# A nanobody against a RelE/ParE family toxin

The surface this nanobody covers combines a helical face, bearing tryptophans and polar amides, with loops that present arginine and leucine, and the strands beside them. It belongs to a type II toxin-antitoxin system RelE/ParE family toxin from Myxococcota. All structures and binding outcomes described here come from computation, not measurement.

Target sequence: MKVVFLGRSAAQARAVEAWWRDNQGSSSLFTNELALALRLLKRAPEMGAPYAPRADRGVRRLLLRRTQYHIYYVYDRDKKVIGVLAIWSCLRGKPPKLG

Starting nanobody: QVQLQESGGGLVQAGGSLRLSCAASGNLLGVIFMGWYRQAPGKEREFVASILRSGVINYADSVKGRFTISRDNAKNTVYLQMNSLKPEDTAVYYCAVVKPVGGGPVSSRKYWGQGTQVTVSS

In silico complex, binder last:
């Protein structure tokens, strides 16, 4: 099982990491929770909930309960690939652009 | 649209204790965390402790084991119990509330109180 960061998701992950470092003295709370979540997705790629606005594209999202971000992703069963589309705070009123 | 009022600062001898309070009011929807920062003369404001909306707590290394942050959600109030105080803890302590703003994955705004002085004499 392979995880790839698509679109802006890698830049978003780096921006979130930097924000936690700047605001909490360390990014480890976020980076540890993200790393655990990605390991869980490799084992159970369908554990995230279907994301209704883009269910036509098979988009799912997984909640990071401690830091309150969602991982938006797609799972390609045939290629055994998890494509991360976005990392986005669930506390924001505006959802990420996934297109 | 967020107002913060700190209290509980003062003068204390090294080894002593103080308890700070921060009452928050206004629009508290969407708060990412509440927490404490401090600023000593001639230094930049530094992180001390936070409690996230999820209840997760984080401390600066310099205060771990000596300071305890807690929250009373009914009163929208955050506390900082400071034990085993050292002269190095002398600073103005600021309460902060952090909320998301605008677009993007990390855009945020901090709201600050006016601060409360903590002075630890040797």
């Amino acid at each position: 099982m392979k995880v790839v960061f698509l679109g802006r998701s890698a830049a978003q992950a780096r921006a979130v990491e930097a924000w936690w470092r700047d605001n909490q003295g360390s990014s480890s709370l976020f980076t540890n929770e993200l790393a655990l979540a990605l390991r869980l997705l490799k084992r159970a790629p369908e554990m995230g909930a279907p994301y209704a606005p883009r269910a036509d594209r098979g988009v799912r999202r997984l909640l990071l309960r401690r830091t309150q971000y969602h991982i938006y992703y797609v799972y390609d069963r045939d290629k055994k690939v998890i494509g991360v589309l976005a990392i986005w705070s669930c506390l924001r009123g505006k959802p990420p652009k996934l297109g | 649209q967020v107002q913060l009022q700190e209290s509980g600062g003062g003068l204390v001898q090294a080894g002593g204790s103080l308890r700070l309070s921060c009452a928050a009011s206004g629009n508290l929807l969407g708060v990412i965390f509440m927490g404490w920062y401090r600023q000593a003369p001639g230094k930049e404001r530094e992180f001390v402790a936070s409690i996230l909306r999820s209840g997760v707590i984080n401390y600066a290394d310099s205060v771990k084991g000596r300071f305890t942050i807690s929250r009373d959600n009914a009163k929208n109030t955050v506390y900082l119990q400071m034990n085993s105080l050292k002269p190095e803890d002398t600073a103005v302590y600021y309460c902060a509330v952090v909320k998301p703003v605008g677009g993007g994955p990390v855009s945020s705004r901090k709201y600050w109180g006016q601060g409360t002085q903590v002075t630890v004499s040797s």

Numbering is sequential along each chain and follows no antibody scheme. The binder's CDR1, CDR2 and framework lie against the target's helical Trp19, Trp20, Asn23 and Gln24, with CDR2 extending to Arg66. CDR3 runs from Trp19 to the target loop holding Leu91 and Arg92. Each step edits the binder and is compared with the current lead, initially the starting design.

## L52D and G104S

Leu52 in CDR2 rests against the target's Trp20, and the backbone of Gly104 in CDR3 hydrogen-bonds to target Arg92. Replacing both brings a large predicted loss, with no reliable pose. Aspartate may be costly to bury against an aromatic ring, and serine may restrict the loop, but the effects cannot be separated.

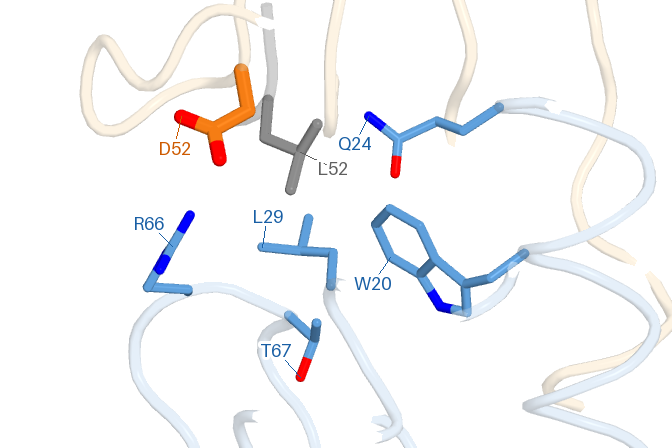
L52D near Trp20 and Leu29, with the old side chain in gray, the new one in orange and target residues in blue. Each close-up shows one of several predicted models, with close polar atoms joined by dashes; the text goes by what most predictions agree on, which may be fewer bonds.

## S108Y and K110S

In CDR3, Ser108 lies against and hydrogen-bonds to target Trp19, while Lys110 hydrogen-bonds to target Asn23. The double variant is a far poorer predicted binder and cannot be placed with confidence. Tyrosine may crowd the tryptophan, serine may fall short of the asparagine, or both.

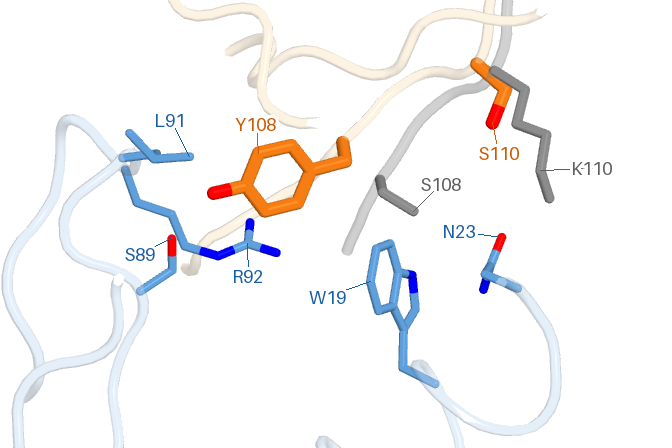
S108Y and K110S laid onto the earlier design's pose, near target Trp19 and Asn23.

## S108E

Here Ser108, with its hydrogen bond to target Trp19, changes alone. The predicted loss is large, and no dependable pose emerges. A compact hydroxyl side chain seems to fit beside the indole ring in a way that a longer, charged glutamate does not.

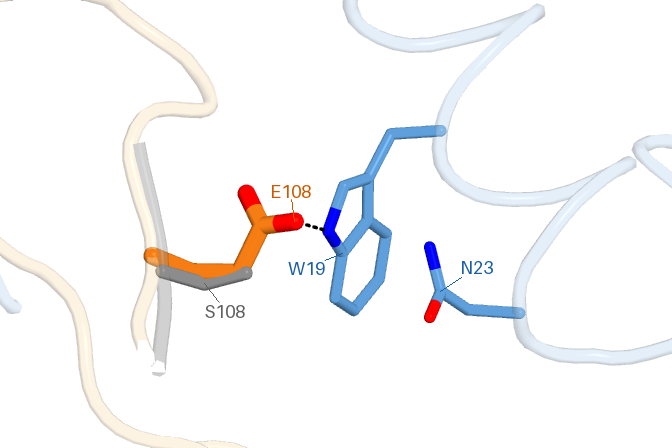
S108E beside target Trp19 and Asn23.

## F33Y

Phe33 in CDR1 sits against the target's Trp19, Asn23 and Gln24. Adding a hydroxyl makes a better predicted binder, which becomes the current lead.

Tyr33 keeps Trp19 and Gln24 and exchanges Asn23 for Trp20. Elsewhere, the backbone of binder Val106 gains a hydrogen bond to target Arg92, while binder Asn58 loses one to the Gln24 backbone. A ring with a polar tip plausibly suits this mixture of tryptophans and amides, although the hydroxyl has no evident hydrogen-bond partner on the target.

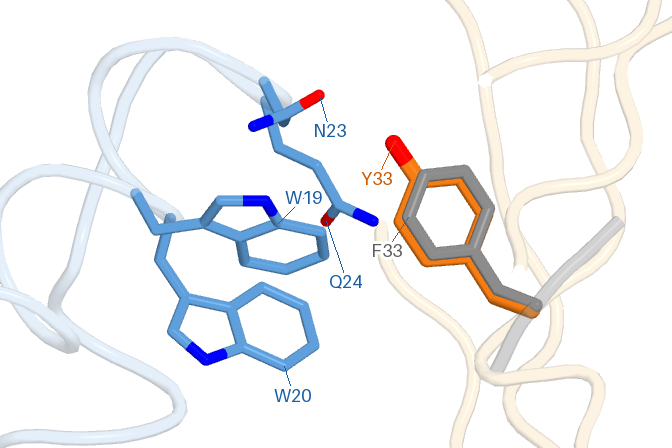
F33Y among target Trp19, Trp20, Asn23 and Gln24.

## G103I

Gly103 in CDR3 only grazes the target's Trp88. With isoleucine there, the design is a much poorer predicted binder. Ile103 finds no lasting target contact, and binder Val106 loses its bond to Arg92 amid wider shifts. Glycine can adopt backbone angles that a branched residue cannot, so the cost may lie in the loop's shape.

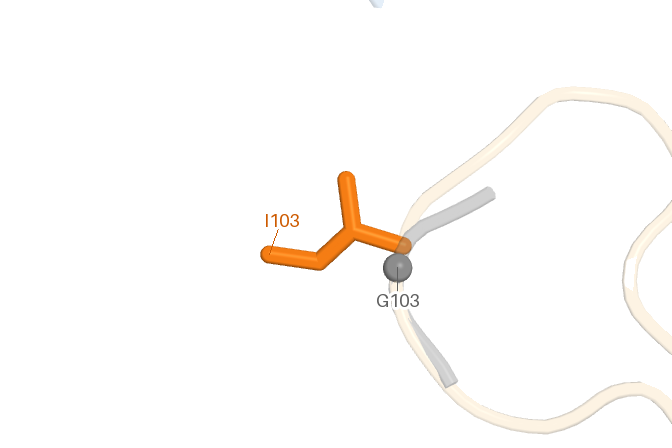
G103I, with no target residue close enough to be drawn.

## I32M

Ile32 in CDR1 spans the target's Trp19 and Leu91. Methionine produces a large predicted loss. It touches the same partners, but binder Leu52 leaves target Leu29, Tyr33 leaves Trp20, and the Val106 backbone loses its bond to Trp19, despite new hydrogen bonds elsewhere. The compact branch of isoleucine may set the spacing between helix and loop better than a long, flexible chain.

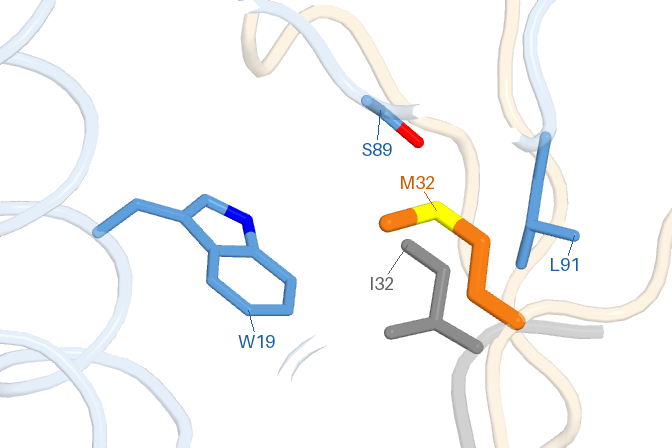
I32M near target Trp19, Ser89 and Leu91.

## S54M

Ser54 in CDR2 nestles against target Arg66 and hydrogen-bonds to its backbone. The methionine variant is a poorer predicted binder. Met54 lies against target Gln68 instead, giving up both interactions with Arg66. Nonpolar contact apparently does not repay the loss of a short hydrogen bond to the main chain.

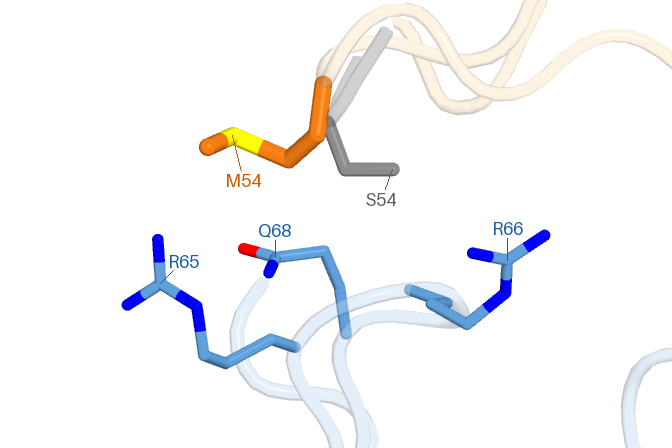
S54M near target Arg65, Arg66 and Gln68.

## S107N

Ser107 in CDR3 hydrogen-bonds to target Arg92 through its own backbone. Asparagine gives a predicted loss. That bond survives, but the neighbouring Pro105 and Val106 lose their backbone bonds to the same arginine. The side chain may therefore matter indirectly, by influencing how CDR3 wraps around Arg92.

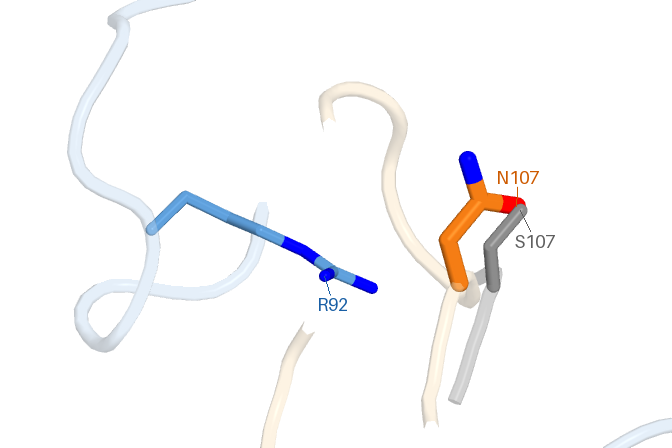
S107N beside target Arg92.

## I32M and V56T

This step pairs the edit at Ile32, which touches target Trp19 and Leu91, with one at Val56 in CDR2, which touches Leu29 and Arg66. A large predicted loss follows. Thr56 keeps both partners and adds a hydrogen bond to the Arg66 backbone, but Met32 and binder Val98 both lose Trp19. Since I32M alone is already costly, the result says little about threonine except that it does not rescue the design.

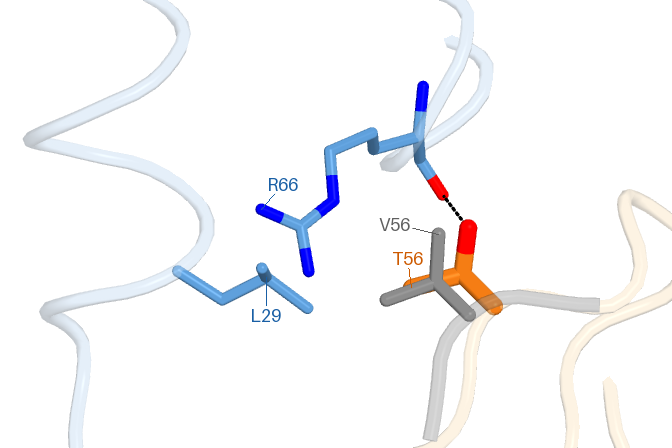
V56T beside target Leu29 and Arg66.

## N58D

Asn58 in CDR2 hydrogen-bonds to the target's Gln24. Aspartate, despite its similar shape, makes a far poorer predicted binder. Asp58 merely brushes target Gln24, Gly25 and Ser26, and the bond is gone. An amide can both donate and accept hydrogen bonds, whereas a carboxylate only accepts and is harder to strip of water, and either difference could be responsible.

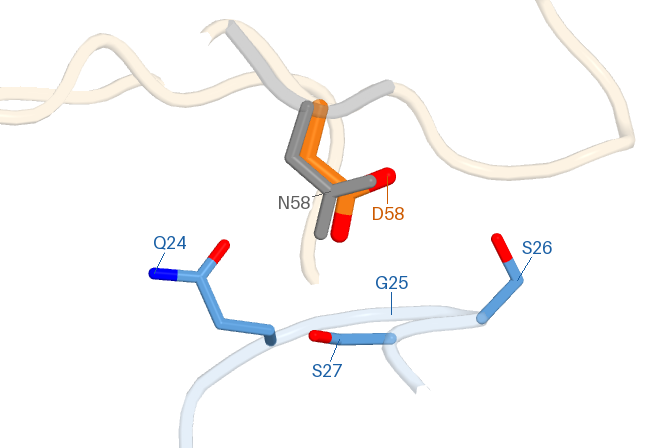
N58D near target Gln24, Gly25 and Ser26.

## L52N

In the current lead, Leu52 contacts both Trp20 and Leu29 of the target. Changing it alone to asparagine causes a large predicted loss and leaves the pose unresolved. Asparagine is neutral and close to leucine in size, so polarity is the likely problem. This agrees with the aspartate result and suggests that the patch needs a hydrophobic partner.

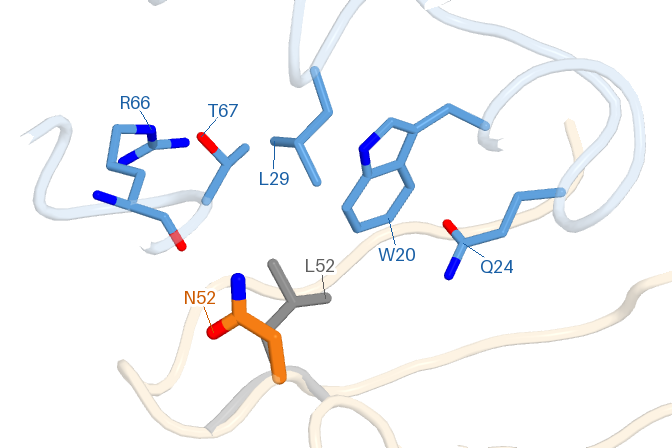
L52N laid onto the earlier design's pose, near target Trp20 and Leu29.

## Y33W

Tyr33 lies against the target's Trp19, Trp20 and Gln24. The tryptophan variant is a much poorer predicted binder, with no trustworthy placement on the toxin. As phenylalanine and tyrosine are both accommodated, the site probably has room for a single ring but not for the wider indole.

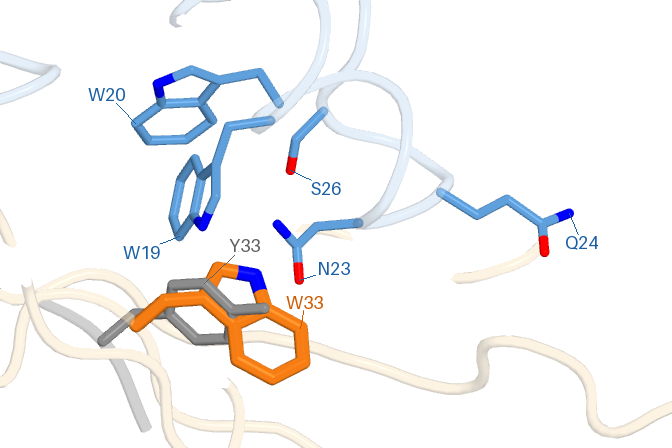
Y33W among target Trp19, Trp20, Asn23 and Gln24.

## G30N and R53Y

Gly30 in CDR1 skims target Leu91, and Arg53 in CDR2 rests against it. Editing both leaves predicted binding essentially unchanged, and the current lead stays. Asn30 now presses on Leu91, while Tyr53 leaves it and only brushes target Gln68. One contact may compensate for the other, or both edits may matter little.

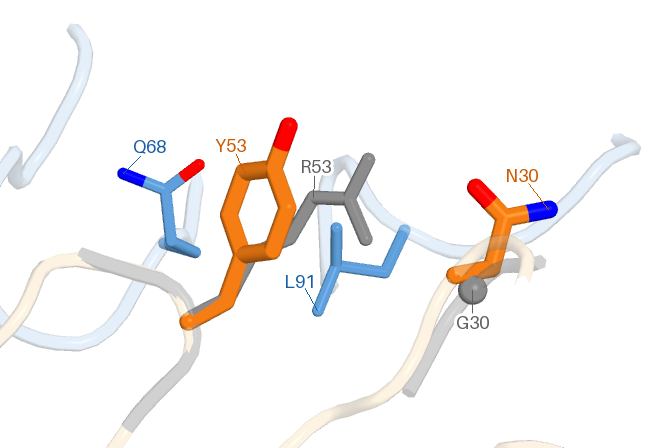
R53Y and G30N near target Gln68 and Leu91.

## G102E

Gly102 in CDR3 makes only glancing contact with target Arg92. Glutamate here yields a predicted loss. It forms no salt bridge or other persistent target contact, and binder Pro100, Val106 and Ser107 all lose their interactions with Arg92. As at position 103, replacing glycine probably reshapes the loop, and an opposite charge nearby is no guarantee of pairing.

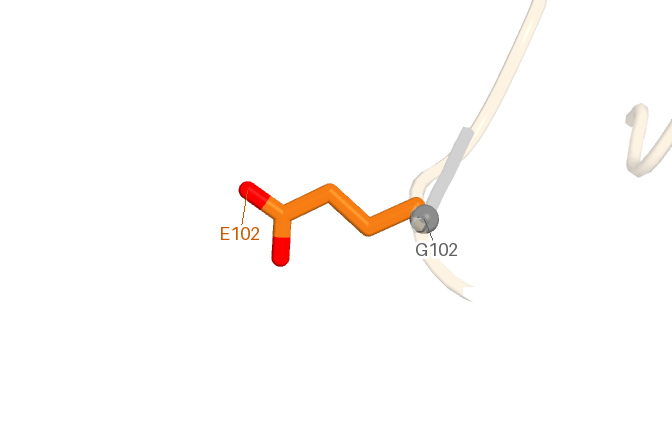
G102E, with no target residue close enough to be drawn.

## R53Y and I57L

Arg53 touches target Leu91, whereas Ile57, also in CDR2, has no regular target contact. Together the edits make a poorer predicted binder. Tyr53 now lies against both Gln68 and Leu91, and Leu57 stays clear of the target. These contacts do not explain the loss, and neither edit is tested alone.

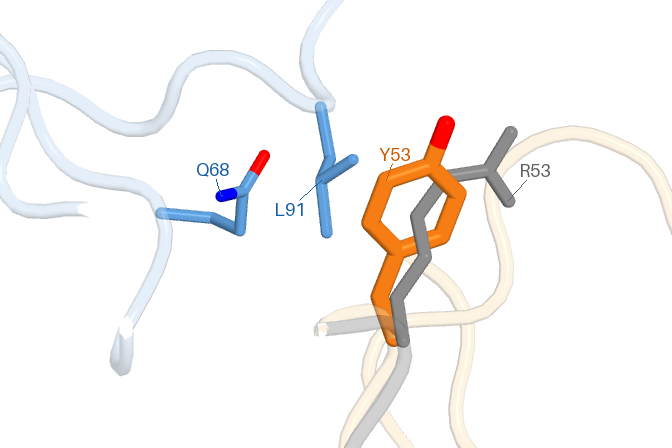
R53Y beside target Gln68 and Leu91.

## S54I and V101A

Ser54 hydrogen-bonds to the backbone of target Arg66, and Val101 in CDR3 uses its own backbone to bond to target Arg92. The pair incurs a large predicted loss, with no well-defined pose. Isoleucine lacks the hydroxyl, as methionine does, which makes it a plausible cause. Alanine could in principle keep a backbone bond, but its share is unknown.

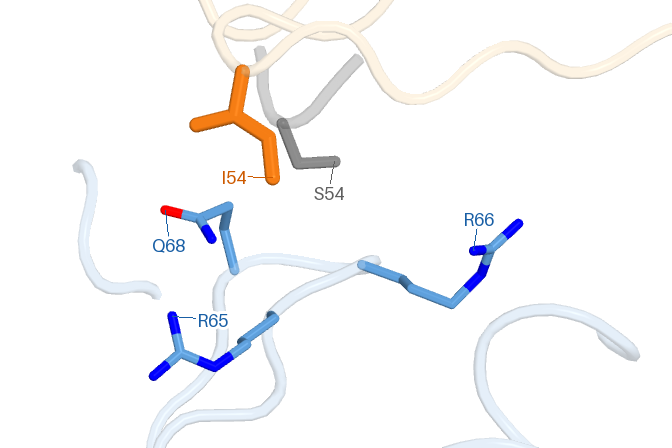
S54I near target Arg65, Arg66 and Gln68.

## R53M and P100F

Arg53 and the CDR3 residue Pro100 both contact target Leu91, and Pro100 also touches Arg92. The result of changing both is a predicted loss. Phe100 keeps those partners and adds target Ser89, but Met53 leaves Leu91 and only grazes Gln68. Binder Asn58 also loses its bond to Gln24. Either edit could be responsible, and the added aromatic surface may not make up for a shifted fit or the loss of proline's rigidity.

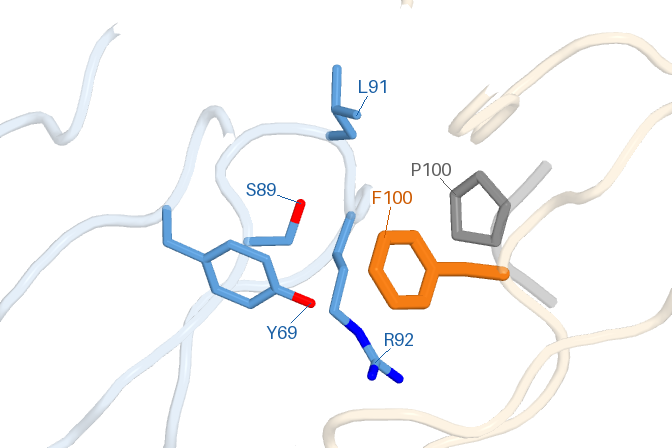
P100F near target Ser89, Leu91 and Arg92.

## S107D and S108T

The Ser107 backbone hydrogen-bonds to target Arg92, and Ser108 touches and hydrogen-bonds to target Trp19. These edits bring a predicted gain, and both join F33Y in the current lead.

Asp107 and Thr108 preserve the serines' interactions. Threonine retains a hydroxyl and adds only a methyl group beside the indole, far less bulk than tyrosine or glutamate. Aspartate resembles asparagine in size but is charged, so it may be attracted to Arg92, although no salt bridge is seen. Both explanations are tentative, and neither edit can be credited alone. The Tyr33–Trp20 contact and the Val106–Arg92 bond disappear here, suggesting that their loss is not enough to explain the poorer variants.

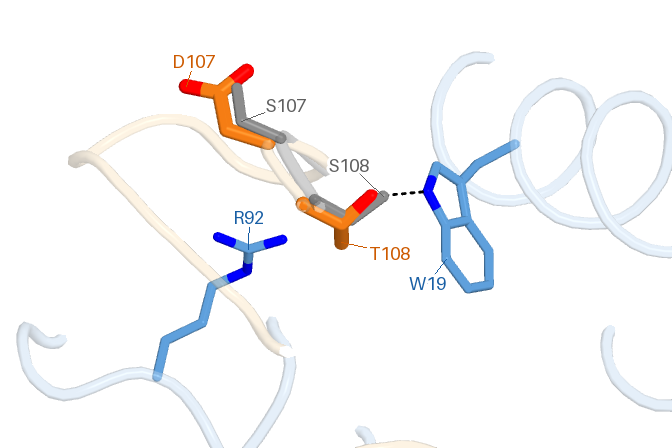
S107D and S108T beside target Arg92 and Trp19.

## S54E

Ser54 still sits against target Arg66 and bonds to its backbone. With glutamate, the design is a far poorer predicted binder. Glu54 loses those interactions and makes only faint contact with target Arg65 and Gln68. Together with the methionine and isoleucine variants, this suggests that the site favors a small hydrogen-bond donor, even with arginines close by.

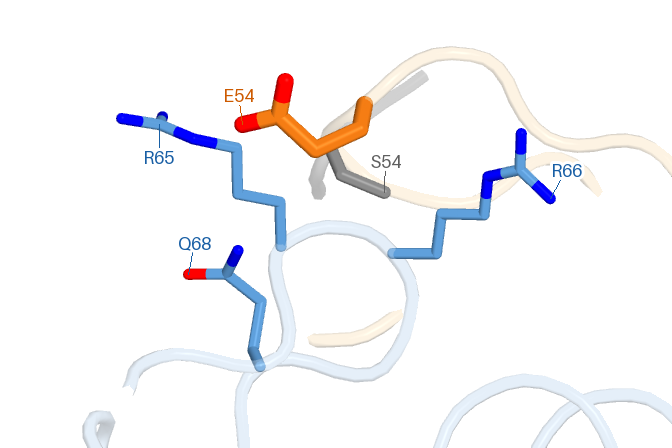
S54E near target Arg65, Arg66 and Gln68.

## The resulting design

The best design carries F33Y, S107D and S108T. It is a far better predicted binder than the starting nanobody, although confidence in its modelled interface is only moderate.

Final nanobody: QVQLQESGGGLVQAGGSLRLSCAASGNLLGVIYMGWYRQAPGKEREFVASILRSGVINYADSVKGRFTISRDNAKNTVYLQMNSLKPEDTAVYYCAVVKPVGGGPVDTRKYWGQGTQVTVSS

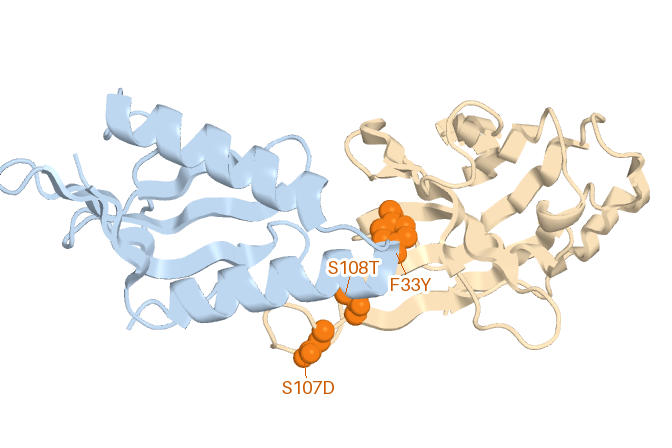
The whole final complex, with the target in pale blue, the binder in pale orange and the side chains that differ from the start as orange spheres.

## What this target wants from a binder

Around the target's Trp19, Trp20 and Leu29, the predictions favor closely fitted side chains: branched isoleucine at binder position 32, tyrosine at 33, hydrophobic leucine at 52 and a small hydroxyl residue at 108. Binder Val98 and Val106 complete the cover of Trp19, though neither is varied.

At the polar sites, they favor serine at 54 for the target's Arg66 backbone and asparagine at 58 for Gln24. Binder Tyr37 and Lys110 hydrogen-bond to Asn23, and Ser50 to Gln24, but their individual contributions are untested. Target Arg92 is held largely by the CDR3 backbone at positions 101, 104, 105 and 107. The predictions favor keeping the glycines at 102 and 103, probably to preserve that loop's shape, and favor Asp107 in combination with Thr108.

They disfavor methionine at 32, tryptophan at 33, polar residues at 52, larger side chains at 54, aspartate at 58, asparagine at 107 and long or bulky residues at 108. Glutamate at 54 or 102 is also disfavored, despite the target arginines nearby. Overall, the predictions favor small changes that preserve the existing packing and hydrogen bonds over added bulk.